# Computational Notebook: A Minibinder Against a Jacalin-Type Lectin Domain

The target was the Jacalin-type lectin domain-containing protein from Laurasiatheria.

Target sequence: MLPWLTVALLWSPTCWAQQVYGPGGGTYFSTSRDFQNDITGIRVFIGPLGLIKSIQVRFGSSWSEKYGAPGGTPQEFLLQPGEYITRVDGSYKIFLRHLVIYTSYGHDATFGENGGRSFSAFPDGSEKVLTGVFGQHKPLGISSIGFDWDYPIVDP

Starting binder sequence: QPPPFSAEDQRQQQEQQQEQLQRLRDALQDFFAAVREKAGKAKDGDERNRYIQKAFRDFLALAKEL

The two are predicted to dock like this:
Amino acid sequence: MLPWLTVALLWSPTCWAQQVYGPGGGTYFSTSRDFQNDITGIRVFIGPLGLIKSIQVRFGSSWSEKYGAPGGTPQEFLLQPGEYITRVDGSYKIFLRHLVIYTSYGHDATFGENGGRSFSAFPDGSEKVLTGVFGQHKPLGISSIGFDWDYPIVDP
Amino acid sequence: QPPPFSAEDQRQQQEQQQEQLQRLRDALQDFFAAVREKAGKAKDGDERNRYIQKAFRDFLALAKEL
């Protein structure tokens, strides 16, 4: 009985292995269901109080739909060919406040205004890269965020 | 408790408060823009009203954080 419950607990976390950061609530979103290309860019929309309202992710040559609340001022970072995102730091209060991405070429980019609780997200293996983003959004901004990590797509 | 502020501290605090008020005004405009865009996509009046109520609750929470 107890060994089976222990296995079930370990099995359940593997299906939701990715950490979710922020208080949550609202509408769920996920990029991992929509794209089969590597991430090539990040665009984040910043509100007047410095919160992150929404995010777009570039896969291959195309931007995703805007996930989150409408409005805000865009901040954008494009990856070079063969460049990948290998770590994401950030912070949140009732909404996501800022993100800092770090790349395989040693670049970084900061979006938004630091505030609240900090987090660091990185893969469980050094060769894995950011392949998707998910979370929840409320009417005014992103309320939680998580990151999918996997090997780059081997496709010329 | 801290001692009374100096005259320079009072002026800096007033300037800081003025900046916060401007940011709140900008956030209110952002709130109305968000409501206009998302509420226009609502399928009925009940969905629209629930969205507006949630957005306003979140706006008050943001204002309280300042």
């Amino acid at each position: 009985m107890l060994p089976w419950l222990t296995v079930a607990l370990l099995w359940s976390p593997t299906c939701w292995a990715q950490q979710v950061y922020g208080p949550g609530g609202g509408t769920y979103f996920s990029t991992s269901r929509d794209f089969q290309n590597d991430i090539t860019g990040i665009r984040v929309f910043i509100g007047p109080l410095g919160l992150i309202k929404s995010i777009q992710v570039r896969f291959g040559s195309s931007w995703s739909e805007k996930y989150g609340a409408p409005g805000g001022t865009p901040q954008e970072f494009l990856l070079q060919p063969g460049e990948y995102i290998t770590r994401v730091d950030g912070s949140y209060k009732i909404f996501l406040r800022h993100l800092v991405i770090y790349t395989s070429y040693g670049h970084d980019a900061t979006f938004g205004e630091n505030g609240g609780r900090s987090f660091s997200a990185f893969p469980d293996g050094s060769e894995k890269v950011l392949t998707g983003v998910f979370g929840q959004h409320k009417p005014l901004g992103i309320s939680s965020i998580g990151f999918d990590w996997d090997y780059p797509i081997v496709d010329p | 408790q801290p001692p009374p502020f100096s005259a320079e501290d009072q002026r800096q605090q007033q300037e800081q408060q003025q900046e916060q008020l401007q940011r709140l005004r900008d956030a209110l405009q952002d709130f109305f823009a968000a409501v206009r865009e998302k509420a226009g996509k609502a399928k009925d009046g009940d969905e629209r009203n629930r969205y507006i109520q949630k957005a306003f609750r979140d706006f008050l929470a943001l204002a309280k954080e300042l």

Every structure and outcome below is an in silico prediction, taken from a model's own scoring of the interface and not from any measurement.

## L62A

In this model, L62A appeared to leave the binder worse at binding the target, and the starting design stayed the running best. L62 sits on the binder's helix 2, where it packed against the target's L49, L51, I94, F95 and L140. The model did not settle on a reliable placement for the mutant, so its new contacts are unknown. A likely reason is that alanine is too small to cover so broad a greasy patch.

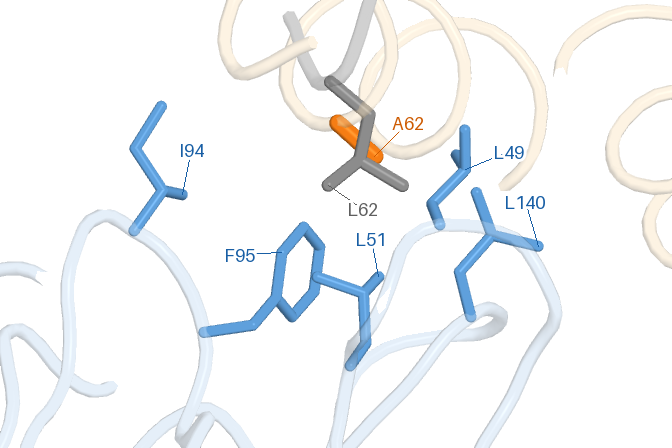
Close-up of L62A, with the old side chain in gray, the new one in orange and the target's L49, L51, I94, F95 and L140 in blue. These views use one predicted model apiece and draw its polar contacts as dashes; a bond that most other predictions lack is treated as absent in the text.

## R23F/D58I

The predicted binding outcome for R23F/D58I, with the running best as the point of comparison, was a large loss, so neither substitution was kept. On helix 1, the binder's R23 hydrogen-bonded to the backbone of target P48 and L49, packed on L49 and formed a salt bridge with E113. On helix 2, D58 lay against F95, K138 and L140. The mutant's pose was not trustworthy. Both substitutions traded a charged side chain for a greasy one, which may have cost polar contacts, but the pair cannot say which mattered more.

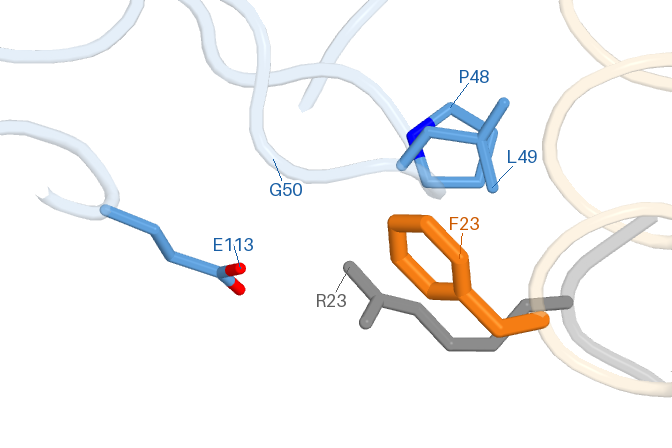
Close-up of R23F, the variant laid onto the earlier design's pose, with the target's P48, L49, G50 and E113.

## Y51S

Entry note: the Y51S variant of this binder was predicted to bind the target less tightly than the running best, which stayed unchanged. Y51, on helix 2, had its ring against the target's P139. No dependable pose came back for serine. Serine is small and has no aromatic ring to lay on a proline, which probably explains the drop.

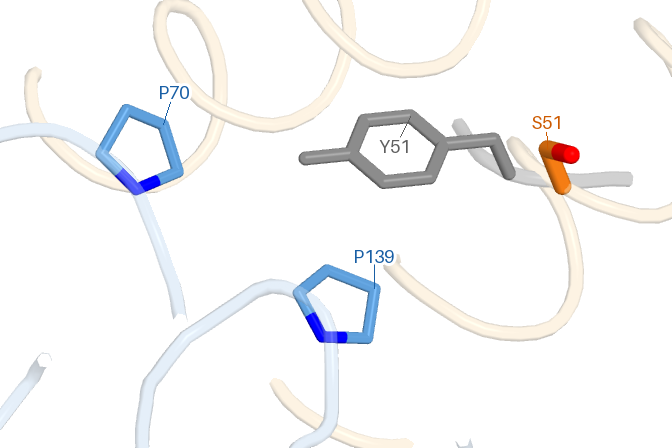
Close-up of Y51S, with the target's P70 and P139.

## F31I/L62A

F31I/L62A in the binder was expected to leave affinity for the target about intact, and the running best was kept. Position 31 is on helix 1, where F31 had only grazed the target's L140; I31 packed on it. On helix 2, A62 kept just faint contact with L49, L51, I94 and L140. Elsewhere, the binder's A34 gained packing on P139 and D58 a salt bridge with K138, while E37 lost P70, K54 lost P139 and D58 lost its packing on L140. L62A alone had been predicted worse, so F31I may have made up some of the shortfall, though it was never tried by itself.

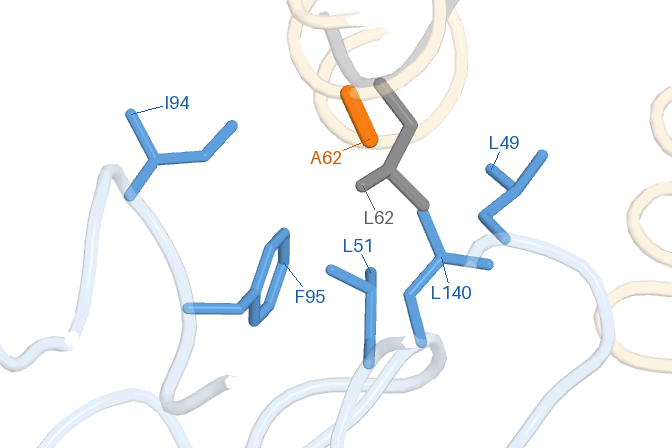
Close-up of L62A in the F31I/L62A mutant, with the target's L49, L51, I94, F95 and L140.

## K54Q

Seemingly, the K54Q variant's predicted affinity for the target, compared with that of the running best, was higher, and the mutant became the new running best. K54, on helix 2, had packed on the target's P139. Q54 packed on both P139 and K138, and the binder's nearby D58 gained a salt bridge with K138. Glutamine removed a positive charge from the neighborhood of a target lysine, which plausibly eased repulsion there.

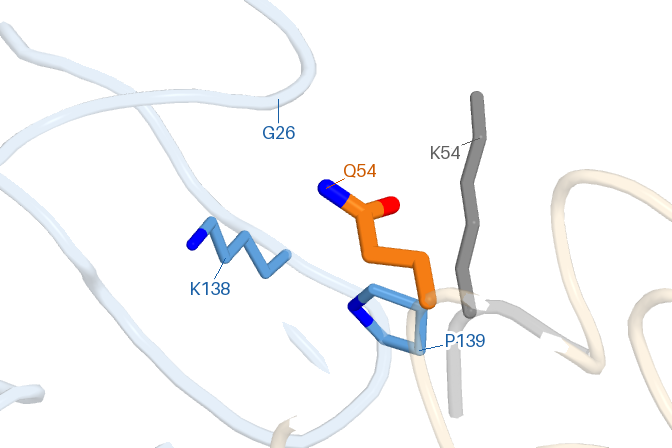
Close-up of K54Q, with the target's G26, K138 and P139.

## L62W

In this model, L62W appeared to leave the binder far worse at binding the target, and K54Q remained the running best. In that design L62 packed on the target's L51, I94 and F95. The tryptophan mutant gave no pose worth reading contacts from. Tryptophan is greasy too, so the likely problem is its bulk, in a spot already filled by leucine.

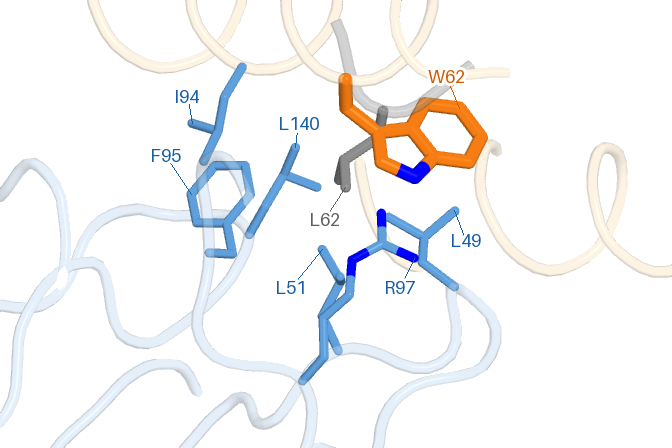
Close-up of L62W, with the target's L49, L51, I94, F95, R97 and L140.

## R23W

The predicted binding outcome for R23W, with the running best as the point of comparison, was a wash, and the substitution was not carried forward. R23 had bonded to the backbone of the target's P48 and L49, packed on L49 and paired with E113, though it also sat near the like-charged R97. W23 kept only the packing on L49. The binder's A34 gained P139, while D30 lost its packing on K53, F31 lost L140 and D58 lost its salt bridge with K138. Tryptophan's large greasy surface on L49, and relief from R97, may have offset the lost polar contacts.

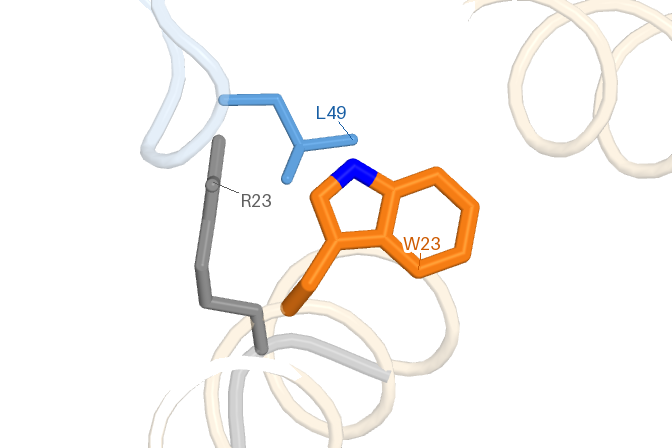
Close-up of R23W, the old binder laid onto the new pose, with the target's L49.

## L24I

Entry note: the L24I variant of this binder was predicted to bind the target about as tightly as the running best, which was retained. L24, on helix 1, had made only a glancing contact with the target's L49, and I24 made no lasting one. Swapping one greasy side chain for another of equal size, at a position with so little contact, would be expected to change little.

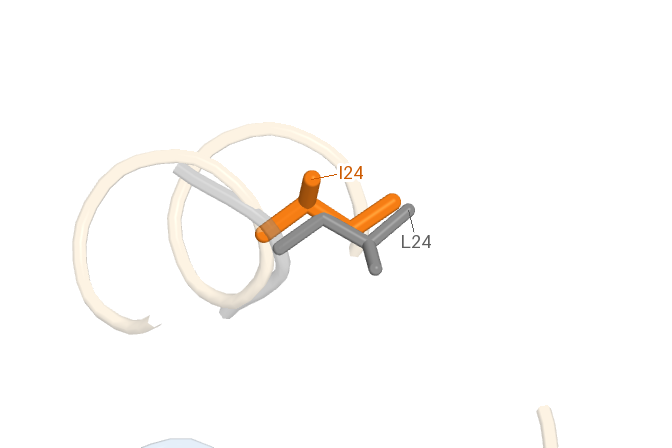
Close-up of L24I, where no target residue lies close enough to be drawn.

## D58S/L66Y

D58S/L66Y in the binder was expected to lower affinity for the target by a large margin, so the running best stood. D58, on helix 2, packed on the target's F95 and L140 and held a salt bridge with K138. L66, in the loop at the chain's end, packed on L49. The mutant's placement was too uncertain to interpret. Serine carries no charge to pair with K138, which may account for part of the loss, but the share due to L66Y is unknown.

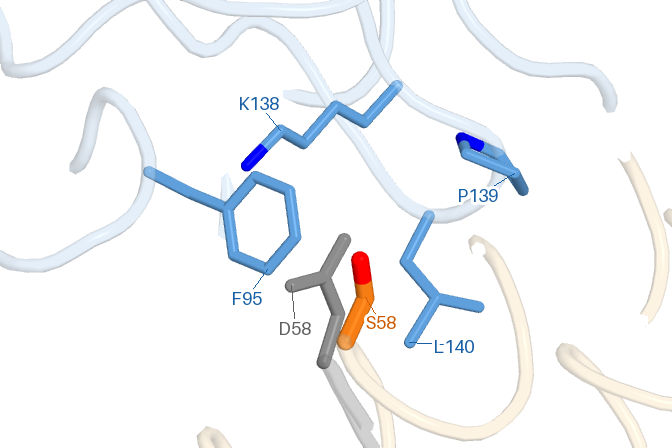
Close-up of D58S, with the target's F95, K138, P139 and L140.

## A27L

Seemingly, the A27L variant's predicted affinity for the target, compared with that of the running best, was higher, and the substitution was carried forward alongside K54Q. A27, on helix 1, had packed on the target's L49; L27 covered both P48 and L49. The binder's R23 meanwhile lost its hydrogen bonds to the backbone of P48 and L49 and its salt bridge with E113. The added greasy surface probably outweighed those polar contacts.

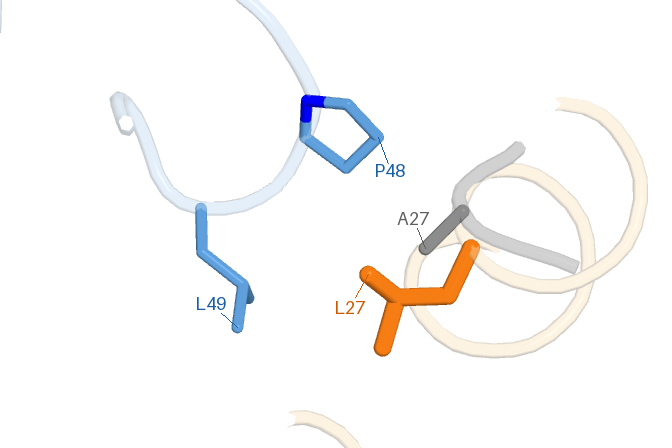
Close-up of A27L, with the target's P48 and L49.

## Q54D/A61I

In this model, Q54D/A61I appeared to leave the binder no better or worse at binding the target, and the running best did not change. On helix 2, Q54 had packed on the target's K138 and P139, whereas D54 formed a salt bridge with K138. Also on helix 2, A61 had only brushed I94, and I61 packed on it. The binder's D26, on helix 1, lost its packing on P48. The gains and losses may simply have balanced; the pair does not separate them.

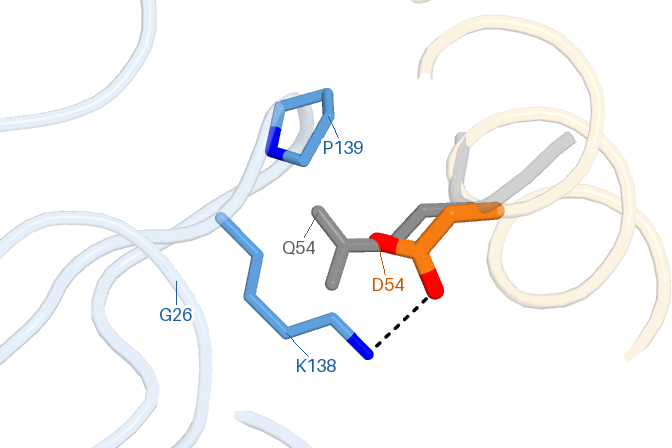
Close-up of Q54D, with the target's G26, K138 and P139.

## L62K

The predicted binding outcome for L62K, with the running best as the point of comparison, was a large loss, and the mutant was set aside. L62 was packing on the target's L49, L51, I94 and F95. With lysine there, the model offered no pose to rely on. A charged side chain is a poor match for a greasy patch, and the target's K93 and R97 nearby would make a positive one less welcome still.

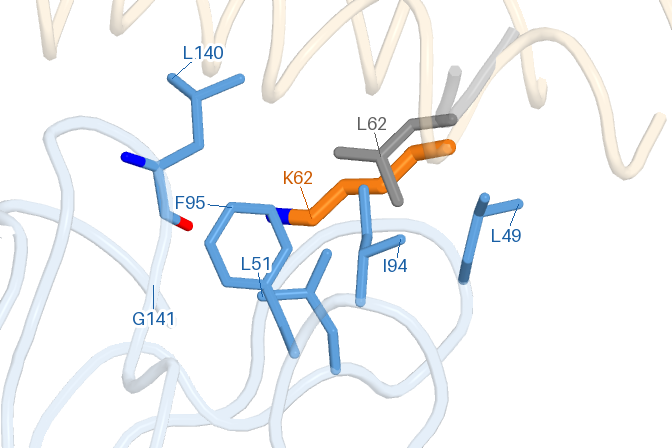
Close-up of L62K, the variant laid onto the earlier design's pose, with the target's L49, L51, I94, F95, L140 and G141.

## A33R

Entry note: the A33R variant of this binder was predicted to bind the target more tightly than the running best, and it took over that role. A33, on helix 1, had no lasting contact with the target. R33 packed on P70 and G71. The longer side chain probably helped by reaching a surface that alanine could not.

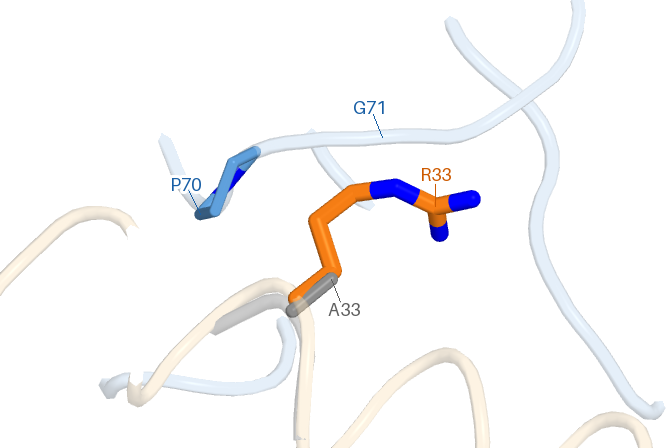
Close-up of A33R, with the target's P70 and G71.

## Q20I/E37Y

Q20I/E37Y in the binder was expected to raise affinity for the target, and both substitutions were carried forward. Position 20, on helix 1, had no steady target contact before or after. Further along that helix, E37 had packed on the target's P70, and Y37 did the same. The binder's D58 regained its salt bridge with K138, while R33 lost its packing on P70. An aromatic ring suits a proline well, so Y37 may have contributed, but neither substitution was tested alone.

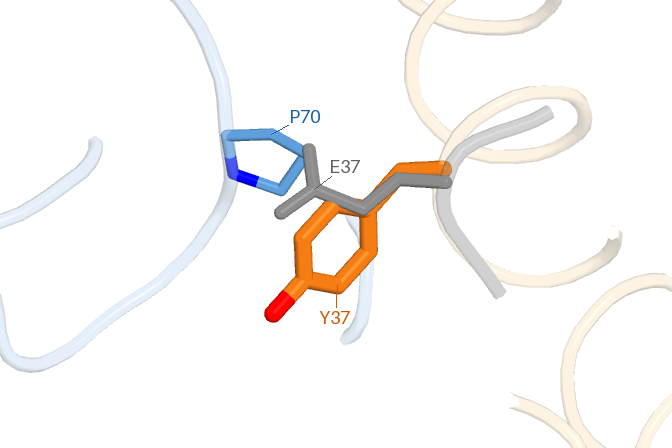
Close-up of E37Y, with the target's P70.

## Y51E/L62Y

Seemingly, the Y51E/L62Y variant's predicted affinity for the target, compared with that of the running best, was far lower, and neither substitution was kept. On helix 2, Y51 packed on the target's P139 and L62 on L49, L51, I94 and F95. No pose for the mutant could be trusted. Glutamate lacks the ring that lay on P139, and tyrosine brings a polar hydroxyl and extra bulk to the greasy patch. Either change could have hurt.

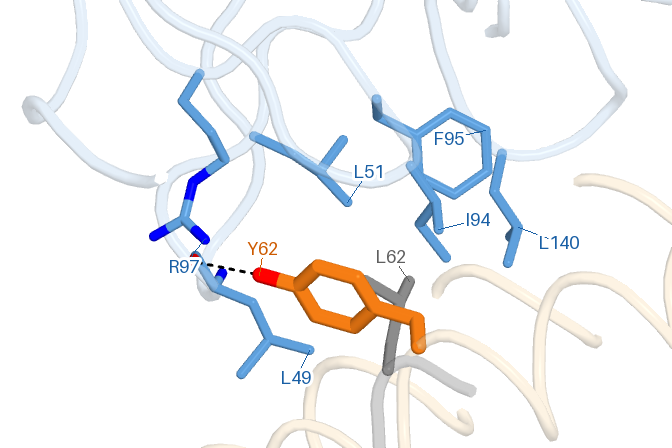
Close-up of L62Y, with the target's L49, L51, I94, F95, R97 and L140.

## A7L

In this model, A7L appeared to leave the binder no better or worse at binding the target, and the running best was kept. Position 7, on helix 1, had no steady contact with the target as alanine or as leucine, which fits the flat result.

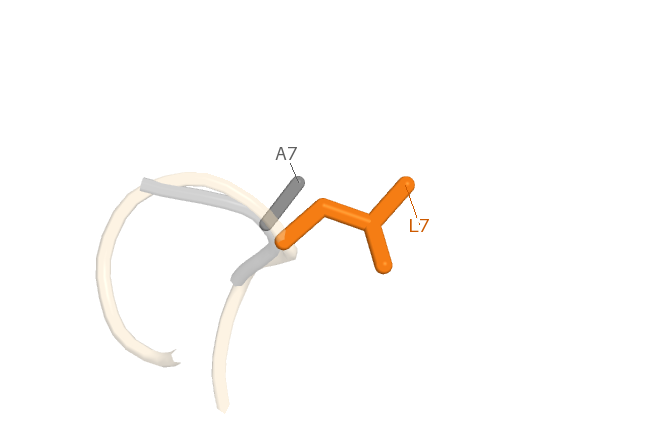
Close-up of A7L, where no target residue lies close enough to be drawn.

## The Overall Best Design

The overall best was the Q20I/E37Y mutant, which also carried K54Q, A27L and A33R. It was predicted to bind far better than the starting design.

Final binder sequence: QPPPFSAEDQRQQQEQQQEILQRLRDLLQDFFRAVRYKAGKAKDGDERNRYIQQAFRDFLALAKEL

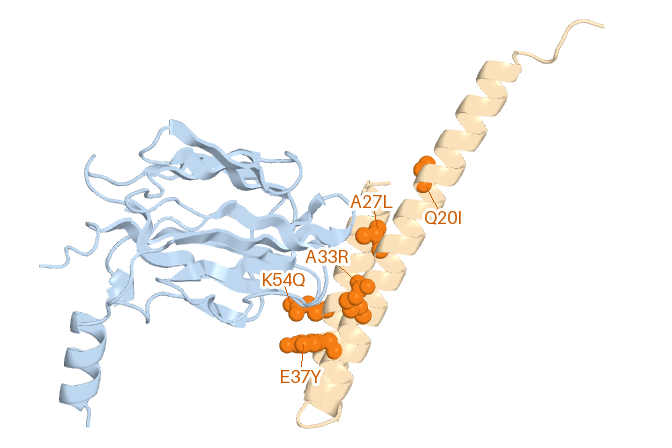
The whole final complex, with the target in pale blue, the binder in pale orange and the side chains that differ from the start as orange spheres.

## What This Target Wants From a Binder

The predictions favor a greasy core flanked by well-placed charge. Position 62 carried the most evidence. Leucine there covered the target's L49, L51, I94 and F95, while alanine, tryptophan and lysine each ranked lower on their own. Tyrosine failed too, though alongside Y51E. The spot seems to want a mid-sized, greasy side chain, neither trimmed, enlarged nor charged. Alanine was tolerated only together with F31I.

Position 27 favored leucine over alanine, for fuller cover of P48 and L49. Position 51 favored tyrosine on P139; serine was worse, and glutamate fell within a losing pair. Tyrosine at 37 against P70 looks promising, but its credit is shared with Q20I.

Near the target's K138, a binder should avoid added positive charge. Glutamine at 54 beat lysine, and aspartate held level in a pair with A61I. D58 is best kept acidic, since both mutants that replaced it ranked far worse, although each carried a second substitution. In the final model, D30 paired with K53 and E65 with K93 and R97. Those acids were never varied, so their value is inferred from contacts alone.

Position 23 was less clear-cut: tryptophan matched arginine, while phenylalanine failed only in company with D58I. Arginine at 33 helped when introduced, though its packing on P70 later gave way once Y37 was present. Positions 7 and 24, with little or no contact, offered little to gain from the swaps tried.